A protein surface rich in β-strands poses a chemical problem for any partner. Backbone groups need hydrogen bonds, nonpolar side chains need cover, and nearby charges need water or an opposite charge. Here that surface belongs to a putative autotransporter adhesin-like protein from Chitinophaga skermanii, and the partner is a 79-residue minibinder. All structures and binding effects below come from calculation rather than experiment.

Target sequence: MSIATTRVVVQKGLSTKLEIIADKNILPYIKTQVKNECLTIGTLRNISLQPSQSIEIHITTPTLHTLRNSGSAQIVLPVTTAVEALQVYNSGSGSMELLLEAGLLEVCNSGSGELTLAGDVAKLSCNSSGSGHVKAENCFVKEVYFNASGSGQSYFSCGEKLVGFISGSGGVYYNGNPSFVQVDSPGSGKLSKN

Starting binder: GWSEVRAPFTDAPFPVYLLPLDGDDTSRARVVRYVDEDGDPMATITDLDDDDGDRERRYRLRRRRDRRGRRLVELVRVD

Modelled complex:
């Protein structure tokens, strides 16, 4: 038995576009709302949907500041997205797969879902407090700052500076040869170089 | 246990709406939201399961309230 999923694809472009592909009988239950320049996409509360196929949502926007996934959907930046700064919150059971070129990237992975990062980033601030994993081994980051307080694993690729705390049971793994490493591990999790 | 995805945008008028295509129809459709030259919120709906000759249908989005005062969006077909 296959369970259909919701996939949200976000791309930067010259114009704003929202495209939804779903079963016709599901469409009325997909809620979209813009408030304070924030697009929210979800379903009506207390409704369990069993779509026959996946729900695909494609968003084009000229600017991108924050991505927040509090549900079970997959959010994807499938094409290298260049931003000066981006805030990312993954607090549900869904996944996020982001291909980025960024100055500052701030992420919080507080649920059970997986967060995958790739590309090139100058500074990464990563707060991992849930059971989900942060897979950033293919995200080449000059300076990594992290707090790992949950049971999920975190994987980084770090070029210059690695600074953080491991107060939970999850392991933190890194590759690269940063010249500055300052990691405090008061919890049972360990820092390991791959 | 429900799906909610948030992505903040600037200058993106994506109002809350409900489509009038309720029912047991599980055929696939593509809905594209846009704003026309006059600033009116619009949508196109394309059937994906029909023969290749299926056409886009255009709609103007009109805000309404039901008898209980809840916000609804009506799809008004445009020729």
């Amino acid at each position: 038995m296959s369970i259909a999923t919701t996939r949200v694809v976000v791309q930067k472009g010259l114009s704003t576009k929202l495209e939804i592909i779903a079963d016709k009988n599901i469409l009325p239950y997909i809620k979209t709302q813009v408030k304070n320049e924030c697009l929210t996409i979800g379903t009506l509360r207390n409704i369990s949907l069993q779509p026959s196929q996946s729900i695909e949502i494609h968003i084009t926007t000229p600017t991108l500041h924050t991505l927040r996934n509090s549900g079970s959907a997959q959010i994807v930046l499938p094409v290298t997205t260049a931003v000066e700064a981006l805030q990312v919150y993954n607090s549900g059971s869904g996944s996020m797969e982001l291909l980025l070129e960024a100055g500052l990237l701030e992420v919080c992975n507080s649920g059970s879902g997986e967060l995958t990062l790739a590309g090139d980033v100058a500074k990464l601030s990563c707060n991992s407090s849930g059971s989900g994993h942060v897979k950033a081994e293919n995200c080449f980051v000059k300076e990594v700052y992290f707090n790992a307080s949950g049971s999920g694993q975190s994987y980084f690729s770090c070029g210059e500076k690695l600074v953080g705390f491991i107060s939970g049971s999850g392991g933190v793994y890194y590759n690269g040869n940063p010249s500055f490493v300052q990691v405090d591990s008061p919890g049972s999790g360990k820092l390991s170089k791959n | 246990g429900w799906s909610e995805v948030r992505a903040p945008f600037t200058d993106a008028p994506f109002p809350v709406y409900l489509l009038p295509l309720d029912g047991d129809d599980t055929s696939r459709a593509r809905v594209v939201r846009y704003v026309d030259e006059d600033g009116d919120p619009m949508a196109t709906i394309t059937d994906l399961d029909d023969d290749d000759g299926d056409r886009e249908r255009r709609y103007r989005l009109r805000r309404r309230r039901d008898r209980r005062g809840r916000r609804l969006v009506e799809l008004v077909r445009v020729d």

Every mutation is in the binder. Each variant is built from, and compared with, the current lead, which at first is the starting design.

Q: Binder W2, in the first strand, rests against target G42. What does W2D do?

A: It is predicted to leave the stability of the complex about the same, and is not kept. D2 forms a backbone hydrogen bond with target S70. Main-chain pairing needs no indole ring, which may explain the tolerance.

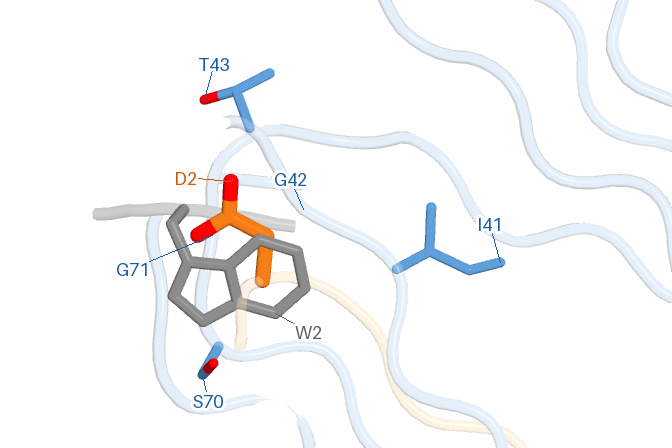
W2D near target I41, G42, T43, S70 and G71, with the old binder overlaid on the new pose; the old side chain is gray, the new one orange and the target blue. Each close-up shows one of several predicted models, with close polar atoms joined by dashes; a bond that most other predictions lack is treated as absent in the text.

Q: Binder loop residue T10 only grazes target E37. What follows from T10R?

A: Predicted stability hardly moves, so the lead stays. Although arginine could pair with glutamate, R10 finds no lasting partner on the target and probably remains in water.

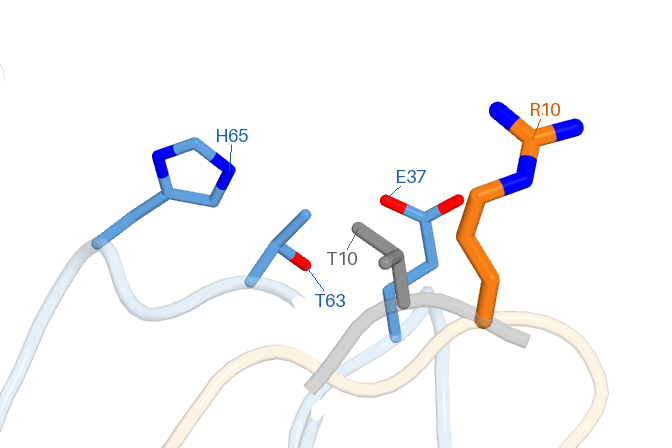
T10R with target E37, T63 and H65.

Q: Binder F9, in a loop, lies against target L39, I59 and T61, while V32, in the second strand, meets target K17 and E19. How does F9V+V32F fare?

A: The pair is predicted to destabilize the complex and is dropped. The variant cannot be placed reliably on the target, so its contacts are unknown. Valine may underfill the nonpolar site, or phenylalanine may crowd the strand.

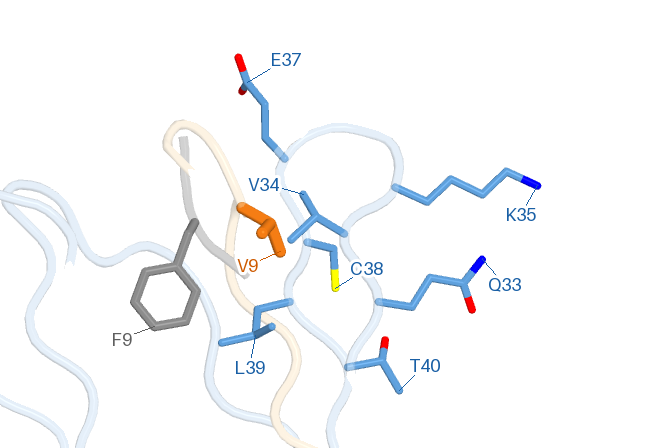
F9V beside target V34, E37, C38 and L39, with the variant laid onto the earlier pose.

Q: Binder loop residue L19 brushes target L27 and P28. What about L19I?

A: The modelled complex is about as stable as before, and L19 stays. I19 keeps only a faint contact with target P28. Moving a methyl group probably matters little this far toward the rim.

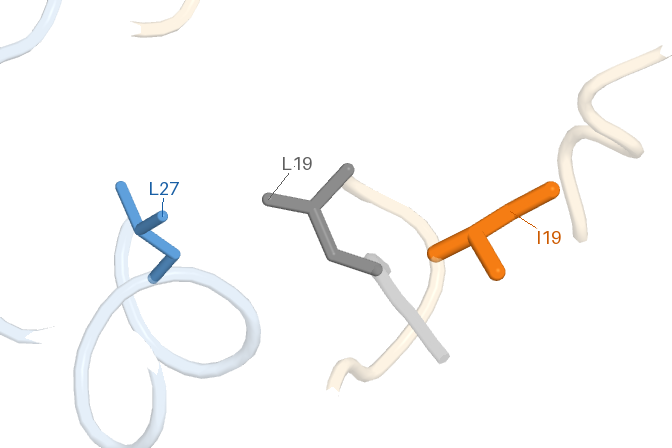
L19I with target L27.

Q: In the binder's loop, T10 skims target E37 and F14 lies along target T16, K17 and L18. What is the effect of T10D+F14E?

A: No real change in stability is predicted, and neither mutation is kept. D10 has no persistent contact, and E14 sits loosely near target Q33 and V34. The loop may rearrange, but the contacts do not explain why losing the ring costs so little.

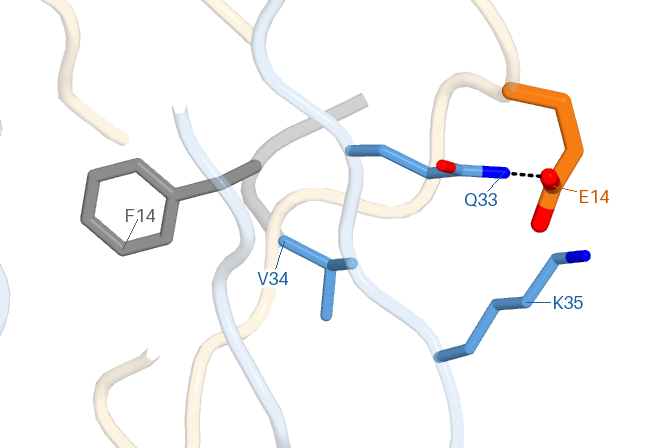
F14E near target Q33, V34 and K35, with the old binder overlaid on the new pose.

Q: Binder loop residue L21 lightly touches target K24 and P28. R30, in the second strand, lies over target E19 and I21 and forms a salt bridge with the glutamate. What happens with L21I+R30I?

A: This variant is predicted to destabilize the complex and is set aside. No dependable bound arrangement emerges. Isoleucine cannot replace the salt bridge, a plausible cause, although L21I may contribute.

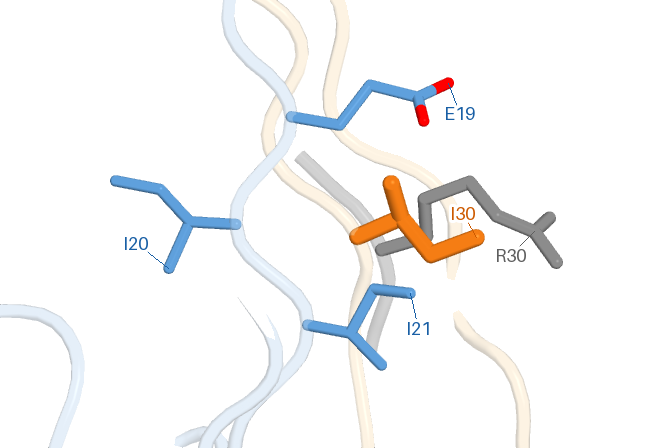
R30I with target E19, I20 and I21.

Q: Binder S3, in the first strand, just reaches target A73. R33, in the second, pairs its backbone with target L18 and leans on that residue. What does S3V+R33L do?

A: Together they are predicted to stabilize the complex, and both enter the current lead. V3 lightly touches target I41, while L33 preserves both interactions with target L18. Valine favors strands and leucine suits a nonpolar neighbor, so either could account for the gain.

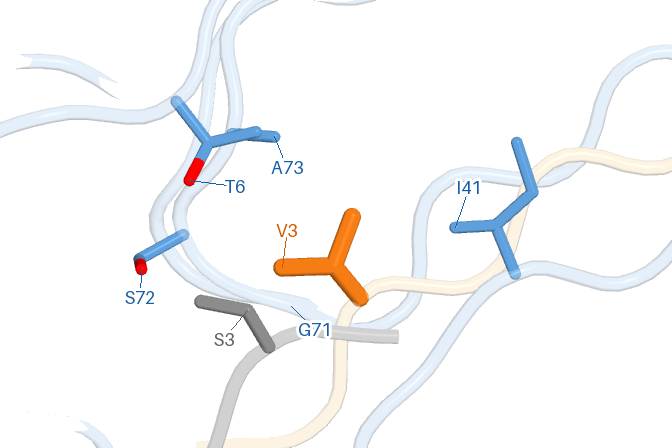
S3V with target T6, I41, G71, S72 and A73.

Q: Binder loop residue V16 has glancing contact with target K31 and T32. How does V16I compare?

A: It is predicted to stabilize the complex and is carried forward. I16 settles against L27 in a target helix. Elsewhere, binder L21 meets target P28, and binder R6 hydrogen-bonds to the backbone of target N36. The extra carbon may help seat the loop on a nonpolar patch.

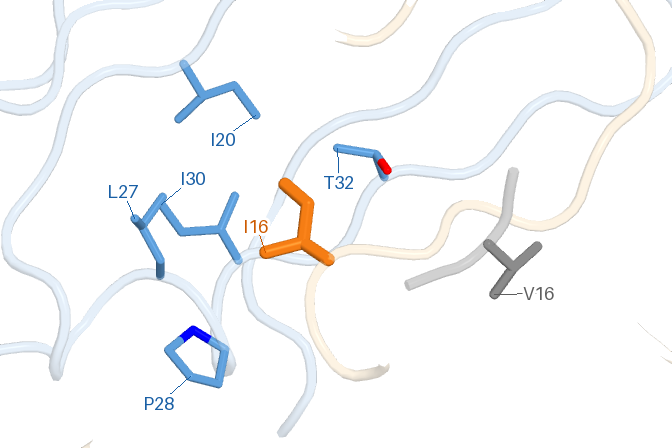
V16I with target I20, L27, P28, I30 and T32, with the old binder overlaid on the new pose.

Q: Binder S27, in a loop, pairs its backbone with target K24. V31, in the second strand, does so with target I20 and also contacts target L27. What comes of S27Q+V31H?

A: The prediction is a destabilized complex, so the lead stands. Both backbone bonds survive, Q27 adds contact with target K24, and binder W2 gains a hydrogen bond to target S70. However, H31 loses target L27, and binder L21 loses target P28. A polar ring may suit that patch poorly, though S27Q cannot be excluded.

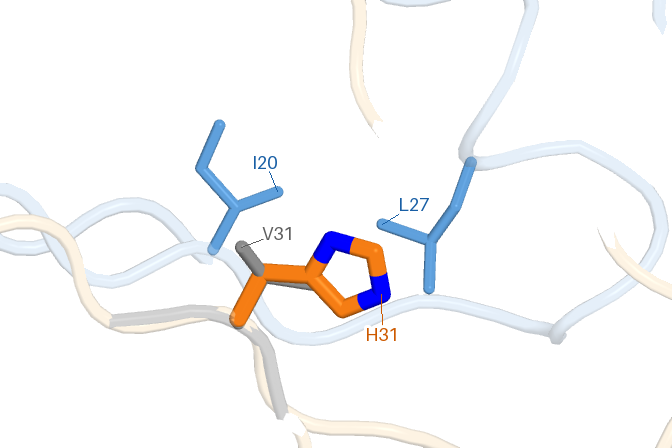
V31H with target I20 and L27.

Q: In the binder's loop, D11 now has no lasting target contact and P15 grazes target T32. What does D11E+P15G bring?

A: The pair is predicted to stabilize the complex and joins the lead. E11 brushes target V34, and G15 skims target T32, Q33 and V34.

Larger shifts occur elsewhere. Binder W2 gains hydrogen bonds with target S70 and G71, and binder R6 trades its bond to target N36 for contact with H65. Binder P8 and L21 let go of target T63 and P28, respectively. Glycine's flexibility may let the binder reseat, but its effect cannot be separated from that of D11E.

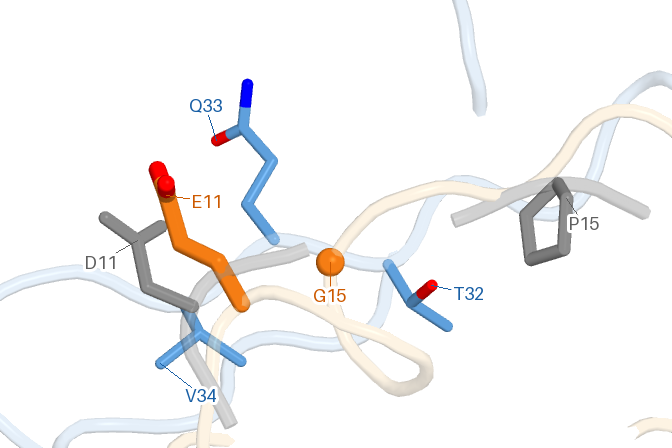
D11E+P15G near target T32, Q33 and V34, with the old binder overlaid on the new pose.

Q: Binder F9 now nestles among target T16, V34, L39, I59 and T61, and binder L21 rests on target L27. What about F9I+L21N?

A: These mutations are predicted to destabilize the complex and are discarded. I9 keeps target T16, V34 and L39 but no longer reaches I59 or T61, while N21 has no stable contact. Binder P8 shifts from target P62 to T63, and binder F14 loses its hydrogen bond to target T32. Reduced nonpolar burial at either mutated site could be responsible.

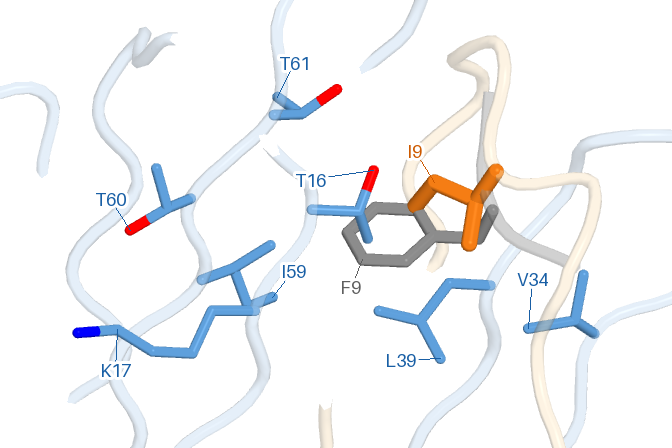
F9I with target T16, V34, L39, I59 and T61.

Q: Binder R28, in the second strand, runs along target I21, A22, D23 and Q53. It forms a salt bridge with D23 and hydrogen bonds to Q53 and the backbones of I21 and S54. Binder V35, in the same strand, grazes target T16. How does R28I+V35A fare?

A: It is predicted to destabilize the complex and is not adopted. I28 still touches target A22, D23 and Q53 but makes none of the polar bonds, and A35 has no regular contact. Losing arginine's network is the likelier cause, though V35A is not tested alone.

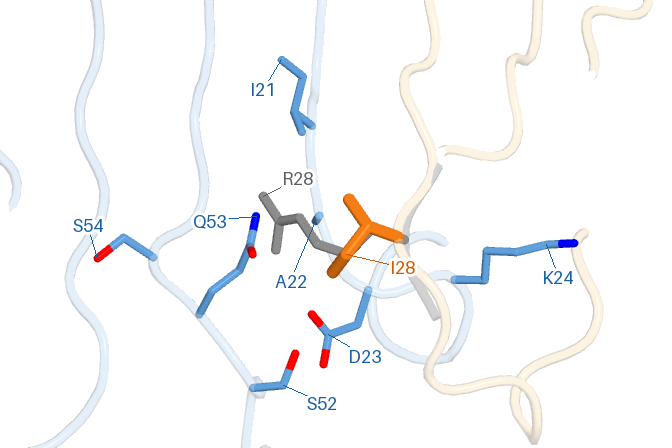
R28I with target I21, A22, D23, Q53 and S54.

Q: Binder F14 lies along target T16, K17 and L18, and its backbone hydrogen-bonds to target T32. What does F14I do?

A: This single mutation is predicted to destabilize the complex, so F14 remains. I14 moves to target V34 and L39. Binder W2 loses its backbone bond with target G71, and binder P8 slips from target P62 to T63. The ring may help position this loop. Since T10D+F14E was tolerated in the starting design, any such role probably depends on the surrounding sequence.

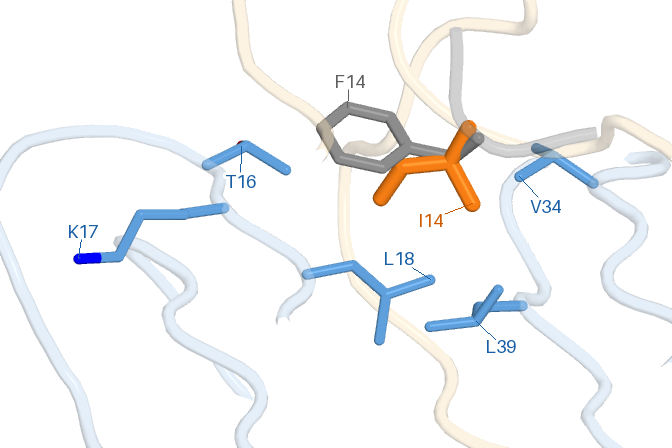
F14I with target T16, K17, L18, V34 and L39.

Q: Binder W2 now contacts target T6, I41, G42 and T43, with backbone bonds to target I41, S70 and G71. Binder L21 rests on target L27. What results from W2D+L21F?

A: Computed stability is essentially unchanged, and the lead is retained. D2 keeps only the bonds to target S70, while F21 touches target K24 and L27. Binder L19 also meets target L27, and binder R6 regains its bond to target N36. Gains might offset losses, but W2D alone was also neutral, suggesting that the indole is dispensable.

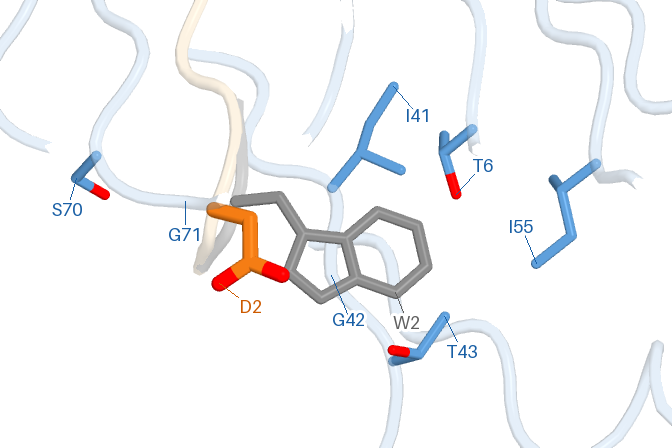
W2D with target T6, I41, G42, T43, S70 and G71.

Q: Binder R28 holds its polar network around target D23, and binder R30 lies over target E19 and I21, salt-bridged to the glutamate. What is the effect of R28V+R30N?

A: The variant is predicted to destabilize the complex and is left behind. V28 only skims target I21, A22 and D23. N30 still contacts target E19 and I21, but offers the glutamate just a neutral hydrogen bond. Both salt bridges disappear, which probably explains the result without showing which matters more.

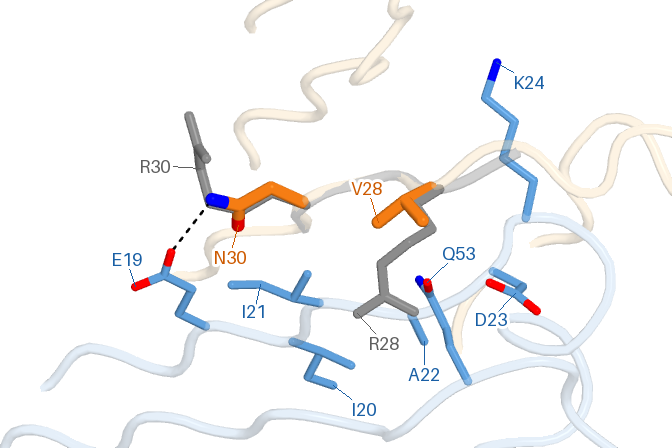
R28V+R30N with target E19, I21, A22, D23 and Q53.

The best design overall carries S3V+D11E+P15G+V16I+R33L. Its complex is predicted to be far more stable than the starting one, and its interface is modelled with confidence.

Final binder: GWVEVRAPFTEAPFGIYLLPLDGDDTSRARVVLYVDEDGDPMATITDLDDDDGDRERRYRLRRRRDRRGRRLVELVRVD

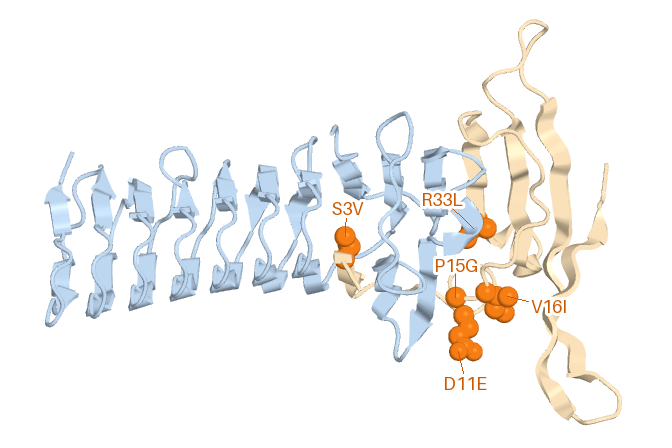
The final complex, with the target pale blue, the binder pale orange and side chains that differ from the start as orange spheres.

For this target, the predictions favor backbone pairing along two stretches of the binder. Binder residues 2 to 7 hydrogen-bond with target E37, L39 and I41 on one side and H65, T66, R68, S70 and G71 on the other. Binder S27, A29, V31 and L33 pair with target K24, A22, I20 and L18, respectively.

Among binder side chains, the predictions favor a large aromatic at 9, reaching target L39, I59 and T61, and phenylalanine at 14 in the final loop. Nonpolar residues suit 3, 16, 21, 31 and 33, with 21 and 31 covering target L27. Arginines at 28 and 30 complement target D23 and E19, while binder E4 and D47 pair with target R68 and K24. Glutamate at 11 and glycine at 15 are favored as a pair. Binder positions 2, 10 and 19 tolerate the substitutions tried.

The changes to avoid are shrinking binder F9, replacing either of those arginines with a neutral residue, putting isoleucine at 14, and placing polar groups against target L27. Apart from F14I, these warnings rest on paired mutations, so the blame for each remains an inference.